A binder for the DOPA 4,5-dioxygenase of Abyssibacter faces a chemically mixed site. Strands present aromatic rings and backbone groups available for hydrogen bonding, while a neighbouring helix and loops mingle aliphatic side chains with charges. The problem is to cover the nonpolar surface while satisfying the polar groups within it. All structures and binding effects described here are computed, not measured.

Target sequence: MIVQAASHPAWFHLHIYFDAQTQATARQLRQQILMEDWPLAYVGTLIPHAIGPHPRPMFELHAASAHLDAVCARLEARRGPHSVLIHPVQADEYAAHTRDARWLGPALALRLDRL

Starting nanobody, numbered sequentially rather than by an antibody scheme: QVQLQESGGGLVQAGGSLRLSCAASGNIDSIEVMGWYRQAPGKERELVASIIEDGLTKYADSVKGRFTISRDNAKNTVYLQMNSLKPEDTAVYYCAASEGVVRPIPGYKPPPNLYWGQGTQVTVSS

Predicted starting complex, target first:
Amino acid sequence: MIVQAASHPAWFHLHIYFDAQTQATARQLRQQILMEDWPLAYVGTLIPHAIGPHPRPMFELHAASAHLDAVCARLEARRGPHSVLIHPVQADEYAAHTRDARWLGPALALRLDRL
Amino acid sequence: QVQLQESGGGLVQAGGSLRLSCAASGNIDSIEVMGWYRQAPGKERELVASIIEDGLTKYADSVKGRFTISRDNAKNTVYLQMNSLKPEDTAVYYCAASEGVVRPIPGYKPPPNLYWGQGTQVTVSS
Repeated sequence: MIVQAASHPAWFHLHIYFDAQTQATARQLRQQILMEDWPLAYVGTLIPHAIGPHPRPMFELHAASAHLDAVCARLEARRGPHSVLIHPVQADEYAAHTRDARWLGPALALRLDRL
Repeated sequence: QVQLQESGGGLVQAGGSLRLSCAASGNIDSIEVMGWYRQAPGKERELVASIIEDGLTKYADSVKGRFTISRDNAKNTVYLQMNSLKPEDTAVYYCAASEGVVRPIPGYKPPPNLYWGQGTQVTVSS
């Protein structure tokens, strides 16, 4: 089988999860990201409830593929108790959130029927 | 929905000043960031300046020291004071608002919660 050049996602979304006990540390992390001007196209607000496939409160980051490794390295050092979902932006959203997803910290059970 | 109404654009000689205003109306409770982007002919839209509710500002390198963004939260209005204008500042200037912080990166498609005004032309003659 000859594998054609694979589609290379240009963009990744990263979701940083929290709960009521860790909302303050999530807010502090988000503020650090903003003040240190991380190489991100988008820094979302804290969403204090489950939404769509996300089973916990979270905020999201959007990174270009070229910057993903740097962003992930900073998150690994700074995330503390917060699990992070990292997924490509692609047409197959189910695969993006399952097969093609990465986790920093403990993986959460996503609400895949909400995609 | 959020509506953004720009004003204050026009023609000015190099070295001159203009002040842009953008008033936000509608469902604005979740808007965290307001700012200004510009697009010159044949170029991509770029961030000029942004300000969040907390007062944190960001400027493009090309306008630092010349442009000042400010916000009147009571009026839901953002202002861009543009001093020492150069012909290179000629562009359509767009007010933007978003729930999160958007940075201009080539090829990035903003999320649906990014709102735009109609644009106002700024022309700087030499």

The nanobody works mainly through CDR3. Its V101 and R103 form backbone hydrogen bonds with target V43 and A41, while V102, I105, Y108 and P111 share a surface formed by target W11, A41, Y42 and H62. Salt bridges join binder E32 to target R30, and binder K58 and R103 to target D37. Each mutant is made from, and compared with, the best design so far.

For the CDR3 mutant E99R/V102Y/R103Y, predicted affinity rises. Binder R99 packs against target T45, which glutamate only grazed, and Y102 replaces valine against target Y42, plausibly offering that ring a broader partner. Y103 gives up the salt bridge to target D37 but keeps the packing and backbone hydrogen bond with A41. No single substitution can be credited, and all three are carried forward.

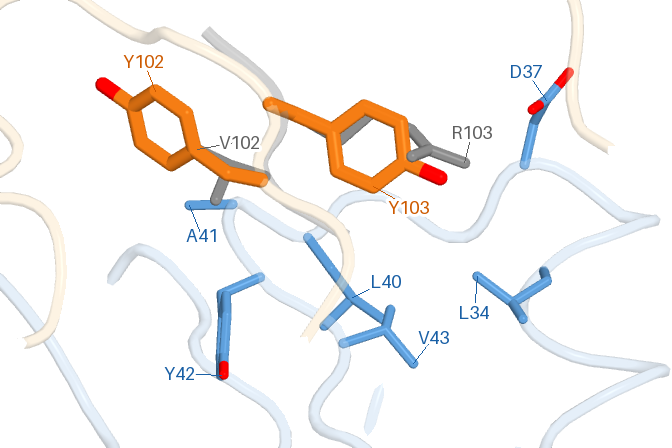
R103Y and V102Y near target D37, A41 and Y42, with old side chains gray, new ones orange and target residues blue. These views use one predicted model apiece and draw its polar contacts as dashes; only those that persist from model to model count as bonds in the text.

P112G, also in CDR3, leaves computed affinity about level. Neither proline nor glycine makes steady contact with the target, and the ring's rigidity appears dispensable here. The substitution is not adopted.

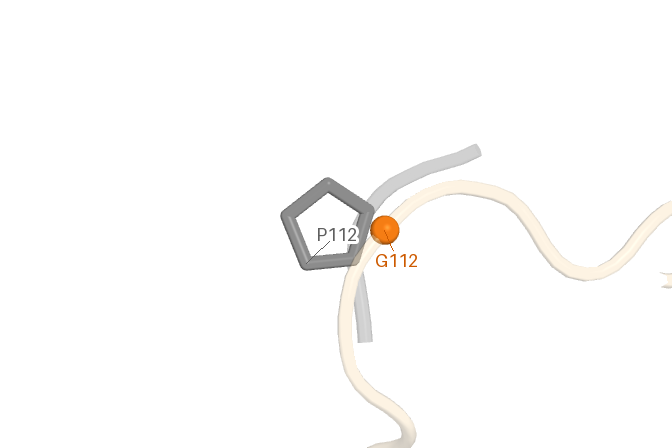
P112G, with no target residue close enough to draw.

The CDR2 mutant E53G/G55D/K58R is predicted to associate more readily. Positions 53 and 55 have no lasting target contact before or after, and R58 loses both the lysine's salt bridge to target D37 and its hydrogen bond to the L34 backbone. These contacts do not explain the gain, though they suggest that pairing with D37 is optional. All three substitutions are kept.

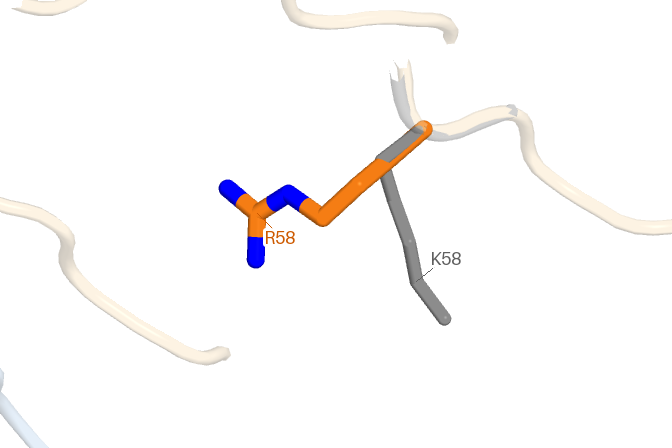
K58R, with the old binder laid onto the new pose and no target residue near enough to show.

It would seem from the models that N113G leaves affinity much higher. This CDR3 asparagine only brushed target Y42, and glycine makes no steady contact. Elsewhere in the loop, however, Y108 gains a hydrogen bond to target H13, and P111 gains packing on H62. Glycine's small size and backbone freedom may let the loop settle against the histidines. This mutant becomes the best design so far.

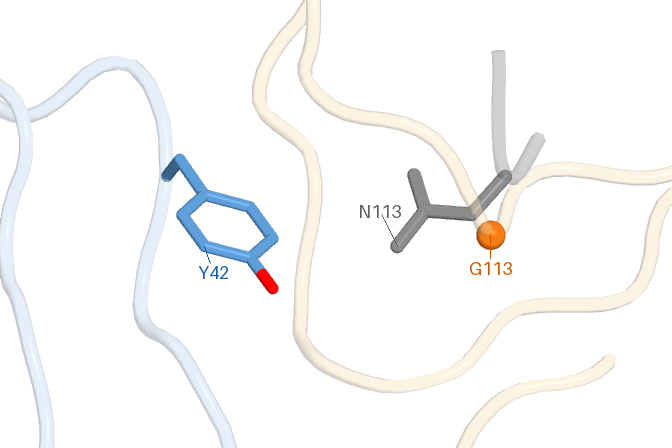
N113G beside target Y42.

K109R/P110G/P111D probably impairs binding severely. CDR3 positions 109 and 110 stay clear of the target, but aspartate at 111 loses the proline's packing on target Y42 and H62, and binder Y108 loses its bond to H13. Removing consecutive prolines may also loosen the loop. The mutant is discarded.

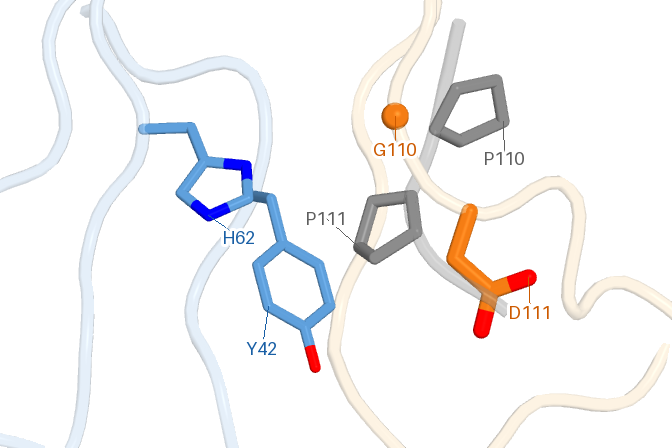
P111D and P110G with target Y42 and H62.

Once Y103R/I105Y/P111D is introduced, the modelled interaction weakens sharply. Binder R103 recovers the salt bridge to target D37 and bonds to the W38 backbone, but lacks the tyrosine's packing on L40. Y105 keeps target W11 and trades A41 for A64 and H67, hydrogen bonding to the latter. Meanwhile D111 merely skims H62, and the bond from Y108 to H13 disappears. The added polar contacts seemingly cannot offset these losses.

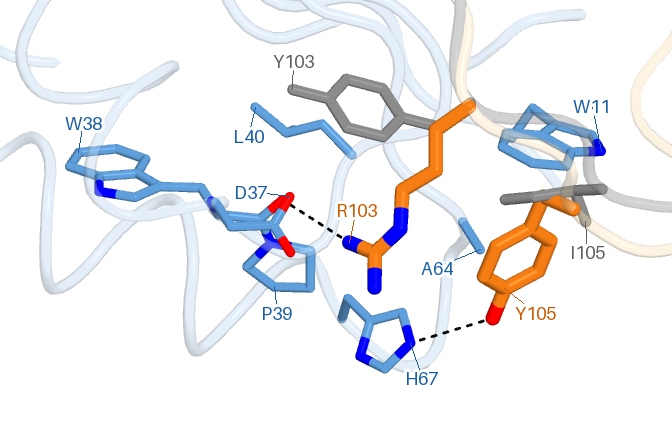
Y103R and I105Y among target W11, D37, W38, L40, A64 and H67.

For G100L/Y108H/P111V, predicted affinity falls steeply, and no reliable binding pose emerges. Binder G100 lay close to target R30, Y42, V43 and T45, where leucine may not fit. Histidine is shorter than Y108, which packed on target W11, A41 and H62 and hydrogen bonded to H13 and H62, while valine lacks the ring that P111 laid against Y42 and H62. Any of these could be responsible.

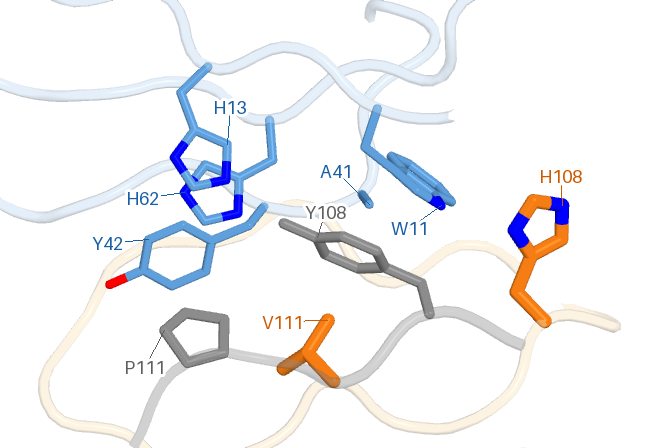
Y108H and P111V laid onto the earlier design's pose, near target W11, H13, Y42 and H62.

P111D alone decreases computed affinity. Packing from this position on target Y42 and H62 vanishes, as does the bond from binder Y108 to H13. New contacts, from binder E32 to T45 and Y108 to Y42, do not compensate. Proline likely provides both a nonpolar face and a constraint that aims Y108. The loss is smaller than in the earlier mutants containing P111D, suggesting that their other substitutions also cost something.

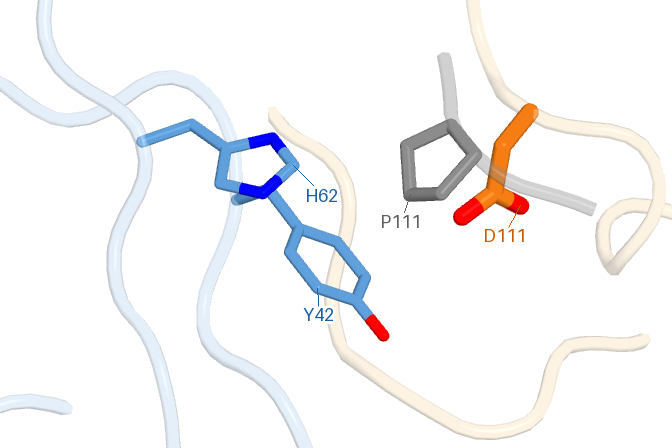
P111D next to target Y42 and H62.

L56Q/Y102N/Y108K is predicted to associate far less readily, and its placement on the target is uncertain. Previously, L56 in CDR2 covered the target's helical L34 and M35, Y102 rested on Y42, and Y108 spanned W11 and the histidines. Each replacement puts a polar or charged group where nonpolar surface was packed, a plausible but shared cause.

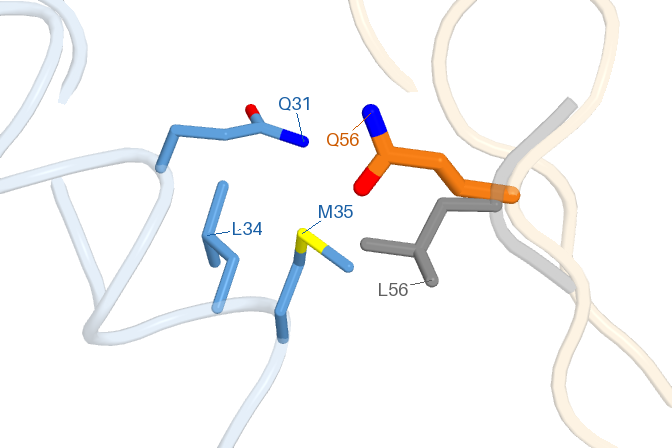
L56Q laid onto the earlier design's pose, facing target Q31, L34 and M35.

R99S appears to leave predicted affinity lower. In the best design so far, this CDR3 arginine only lightly touches target Y42 and T45, and serine does the same, so the contacts offer no explanation. Arginine stays.

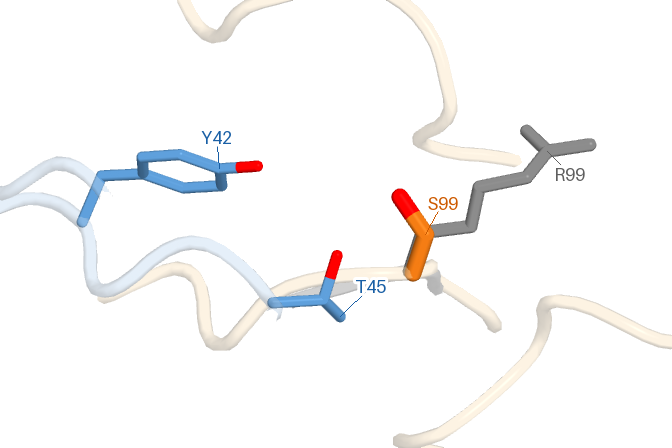
R99S near target Y42 and T45.

R99Y/G100N/Y108F is expected to impair binding greatly, and yields no trustworthy pose. Phenylalanine preserves the ring of binder Y108 but lacks the hydroxyl suited to target H13 and H62. Yet the mutant also replaces R99 near target T45 and adds a side chain at the closely surrounded G100, so the hydroxyl's worth is not isolated.

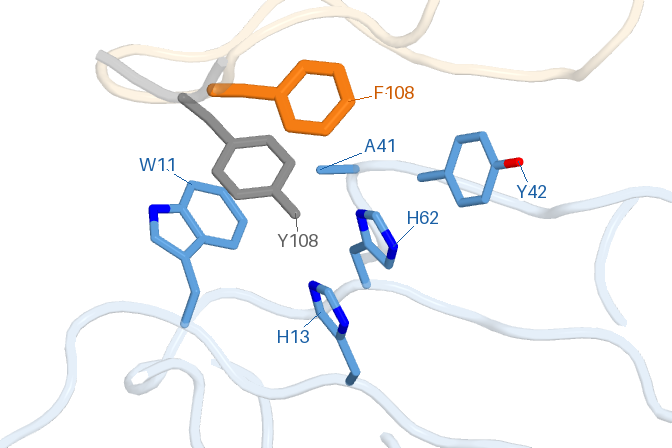
Y108F with target W11, H13, A41, Y42 and H62.

With V101R/Y108L/P111T, the computed interaction weakens greatly, and the complex cannot be modelled with confidence. Binder V101 packed on target L34 and bonded to the V43 backbone. Arginine would bring a long, charged chain to that nonpolar spot, near target R30. Leucine at 108 cannot hydrogen bond through its side chain, and threonine at 111 removes the proline ring, so the cause remains unresolved.

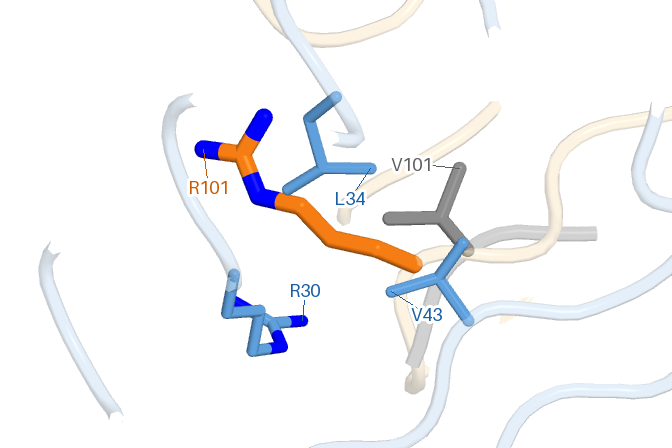
V101R with target R30, L34 and V43.

For R99E/P111D/L114R, predicted affinity drops a long way. Binder E99 only grazes target T45, and CDR3 position 114 has no steady contact with either side chain. D111 again forfeits Y42 and H62, and the bond from Y108 to H13 is lost, although binder I105 gains packing on L40. The drop exceeds that of P111D alone, implicating one or both companion substitutions.

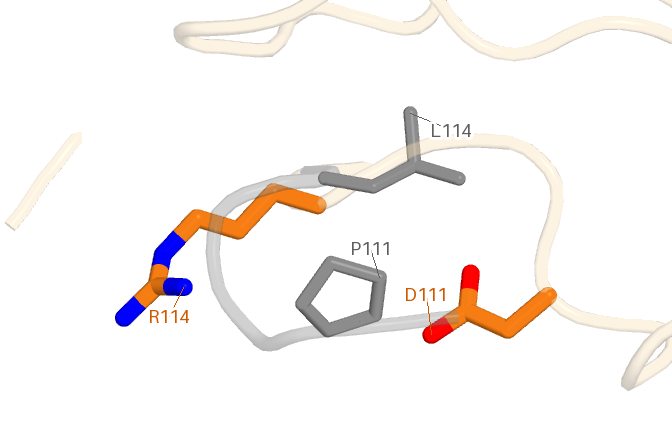
P111D and L114R, with the old binder laid onto the new pose and no target residue within drawing range.

P111S decreases modelled affinity. Like aspartate, serine fails to pack on target Y42 and H62, and binder Y108 picks up Y42 while losing its bond to H13. Since a neutral residue also suffers, the missing proline ring is a likelier cause than negative charge.

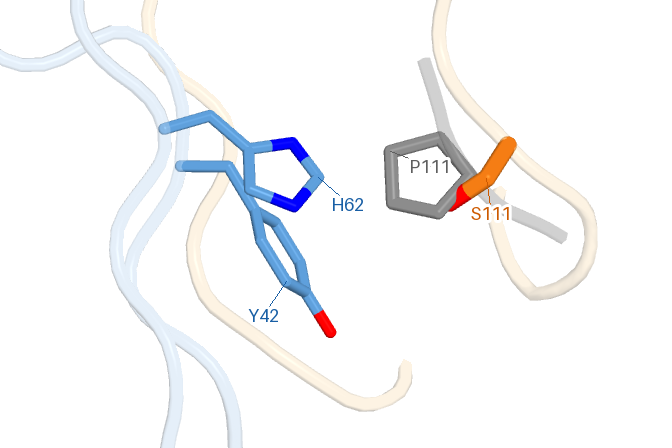
P111S alongside target Y42 and H62.

E32Q/L56I/I105T is predicted to bind much less readily. In CDR1, neutral Q32 loses the salt bridge to target R30 and only skims T45. Binder I56, branched nearer the backbone than leucine, leaves L34 and M35 and just reaches Q31. The smaller T105 keeps W11 but loses A41, and the bond from Y108 to H13 goes too. Even conservative substitutions can together erode an interface, though their individual shares are unknown.

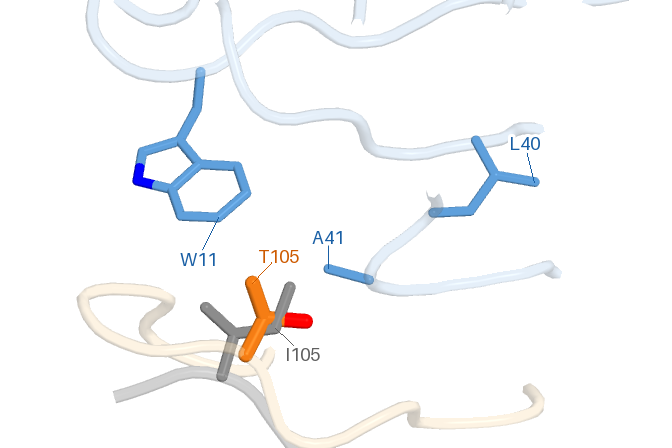
I105T near target W11, L40 and A41.

The best design overall combines E53G/G55D/K58R with E99R/V102Y/R103Y and N113G. Its interface is confidently modelled, and its predicted binding is far better than that of the starting nanobody.

Final sequence: QVQLQESGGGLVQAGGSLRLSCAASGNIDSIEVMGWYRQAPGKERELVASIIGDDLTRYADSVKGRFTISRDNAKNTVYLQMNSLKPEDTAVYYCAASRGVYYPIPGYKPPPGLYWGQGTQVTVSS

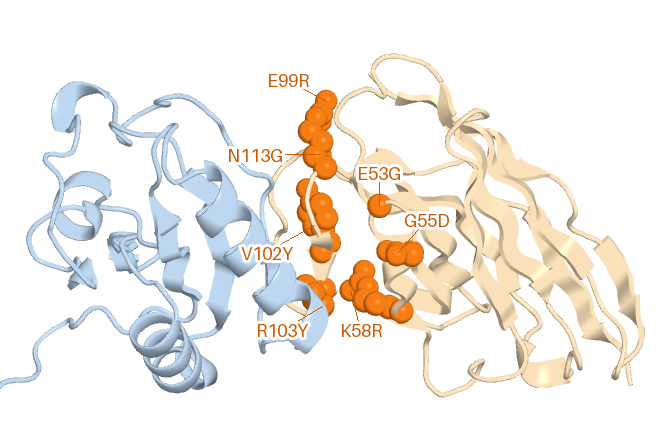
The final complex, with the target pale blue, the binder pale orange and side chains that differ from the start as orange spheres.

For this target, the predictions favor a CDR3 that pairs its backbone with target V43 and A41, through binder V101 and Y103, and covers the surrounding surface with nonpolar and aromatic side chains. Single substitutions support proline at 111 against target Y42 and H62, glycine at 113, and arginine over serine at 99. Combined substitutions suggest keeping tyrosine at 108 for W11 and the histidines, tyrosines at 102 and 103 for Y42 and L40, compact aliphatic residues at 101 and 105, leucine at 56 for L34 and M35, and glutamate at 32 for R30. The models disfavor polar replacements at 111 and, less certainly, bulk at 100, any replacement of Y108, and sacrificing packing for a salt bridge to target D37.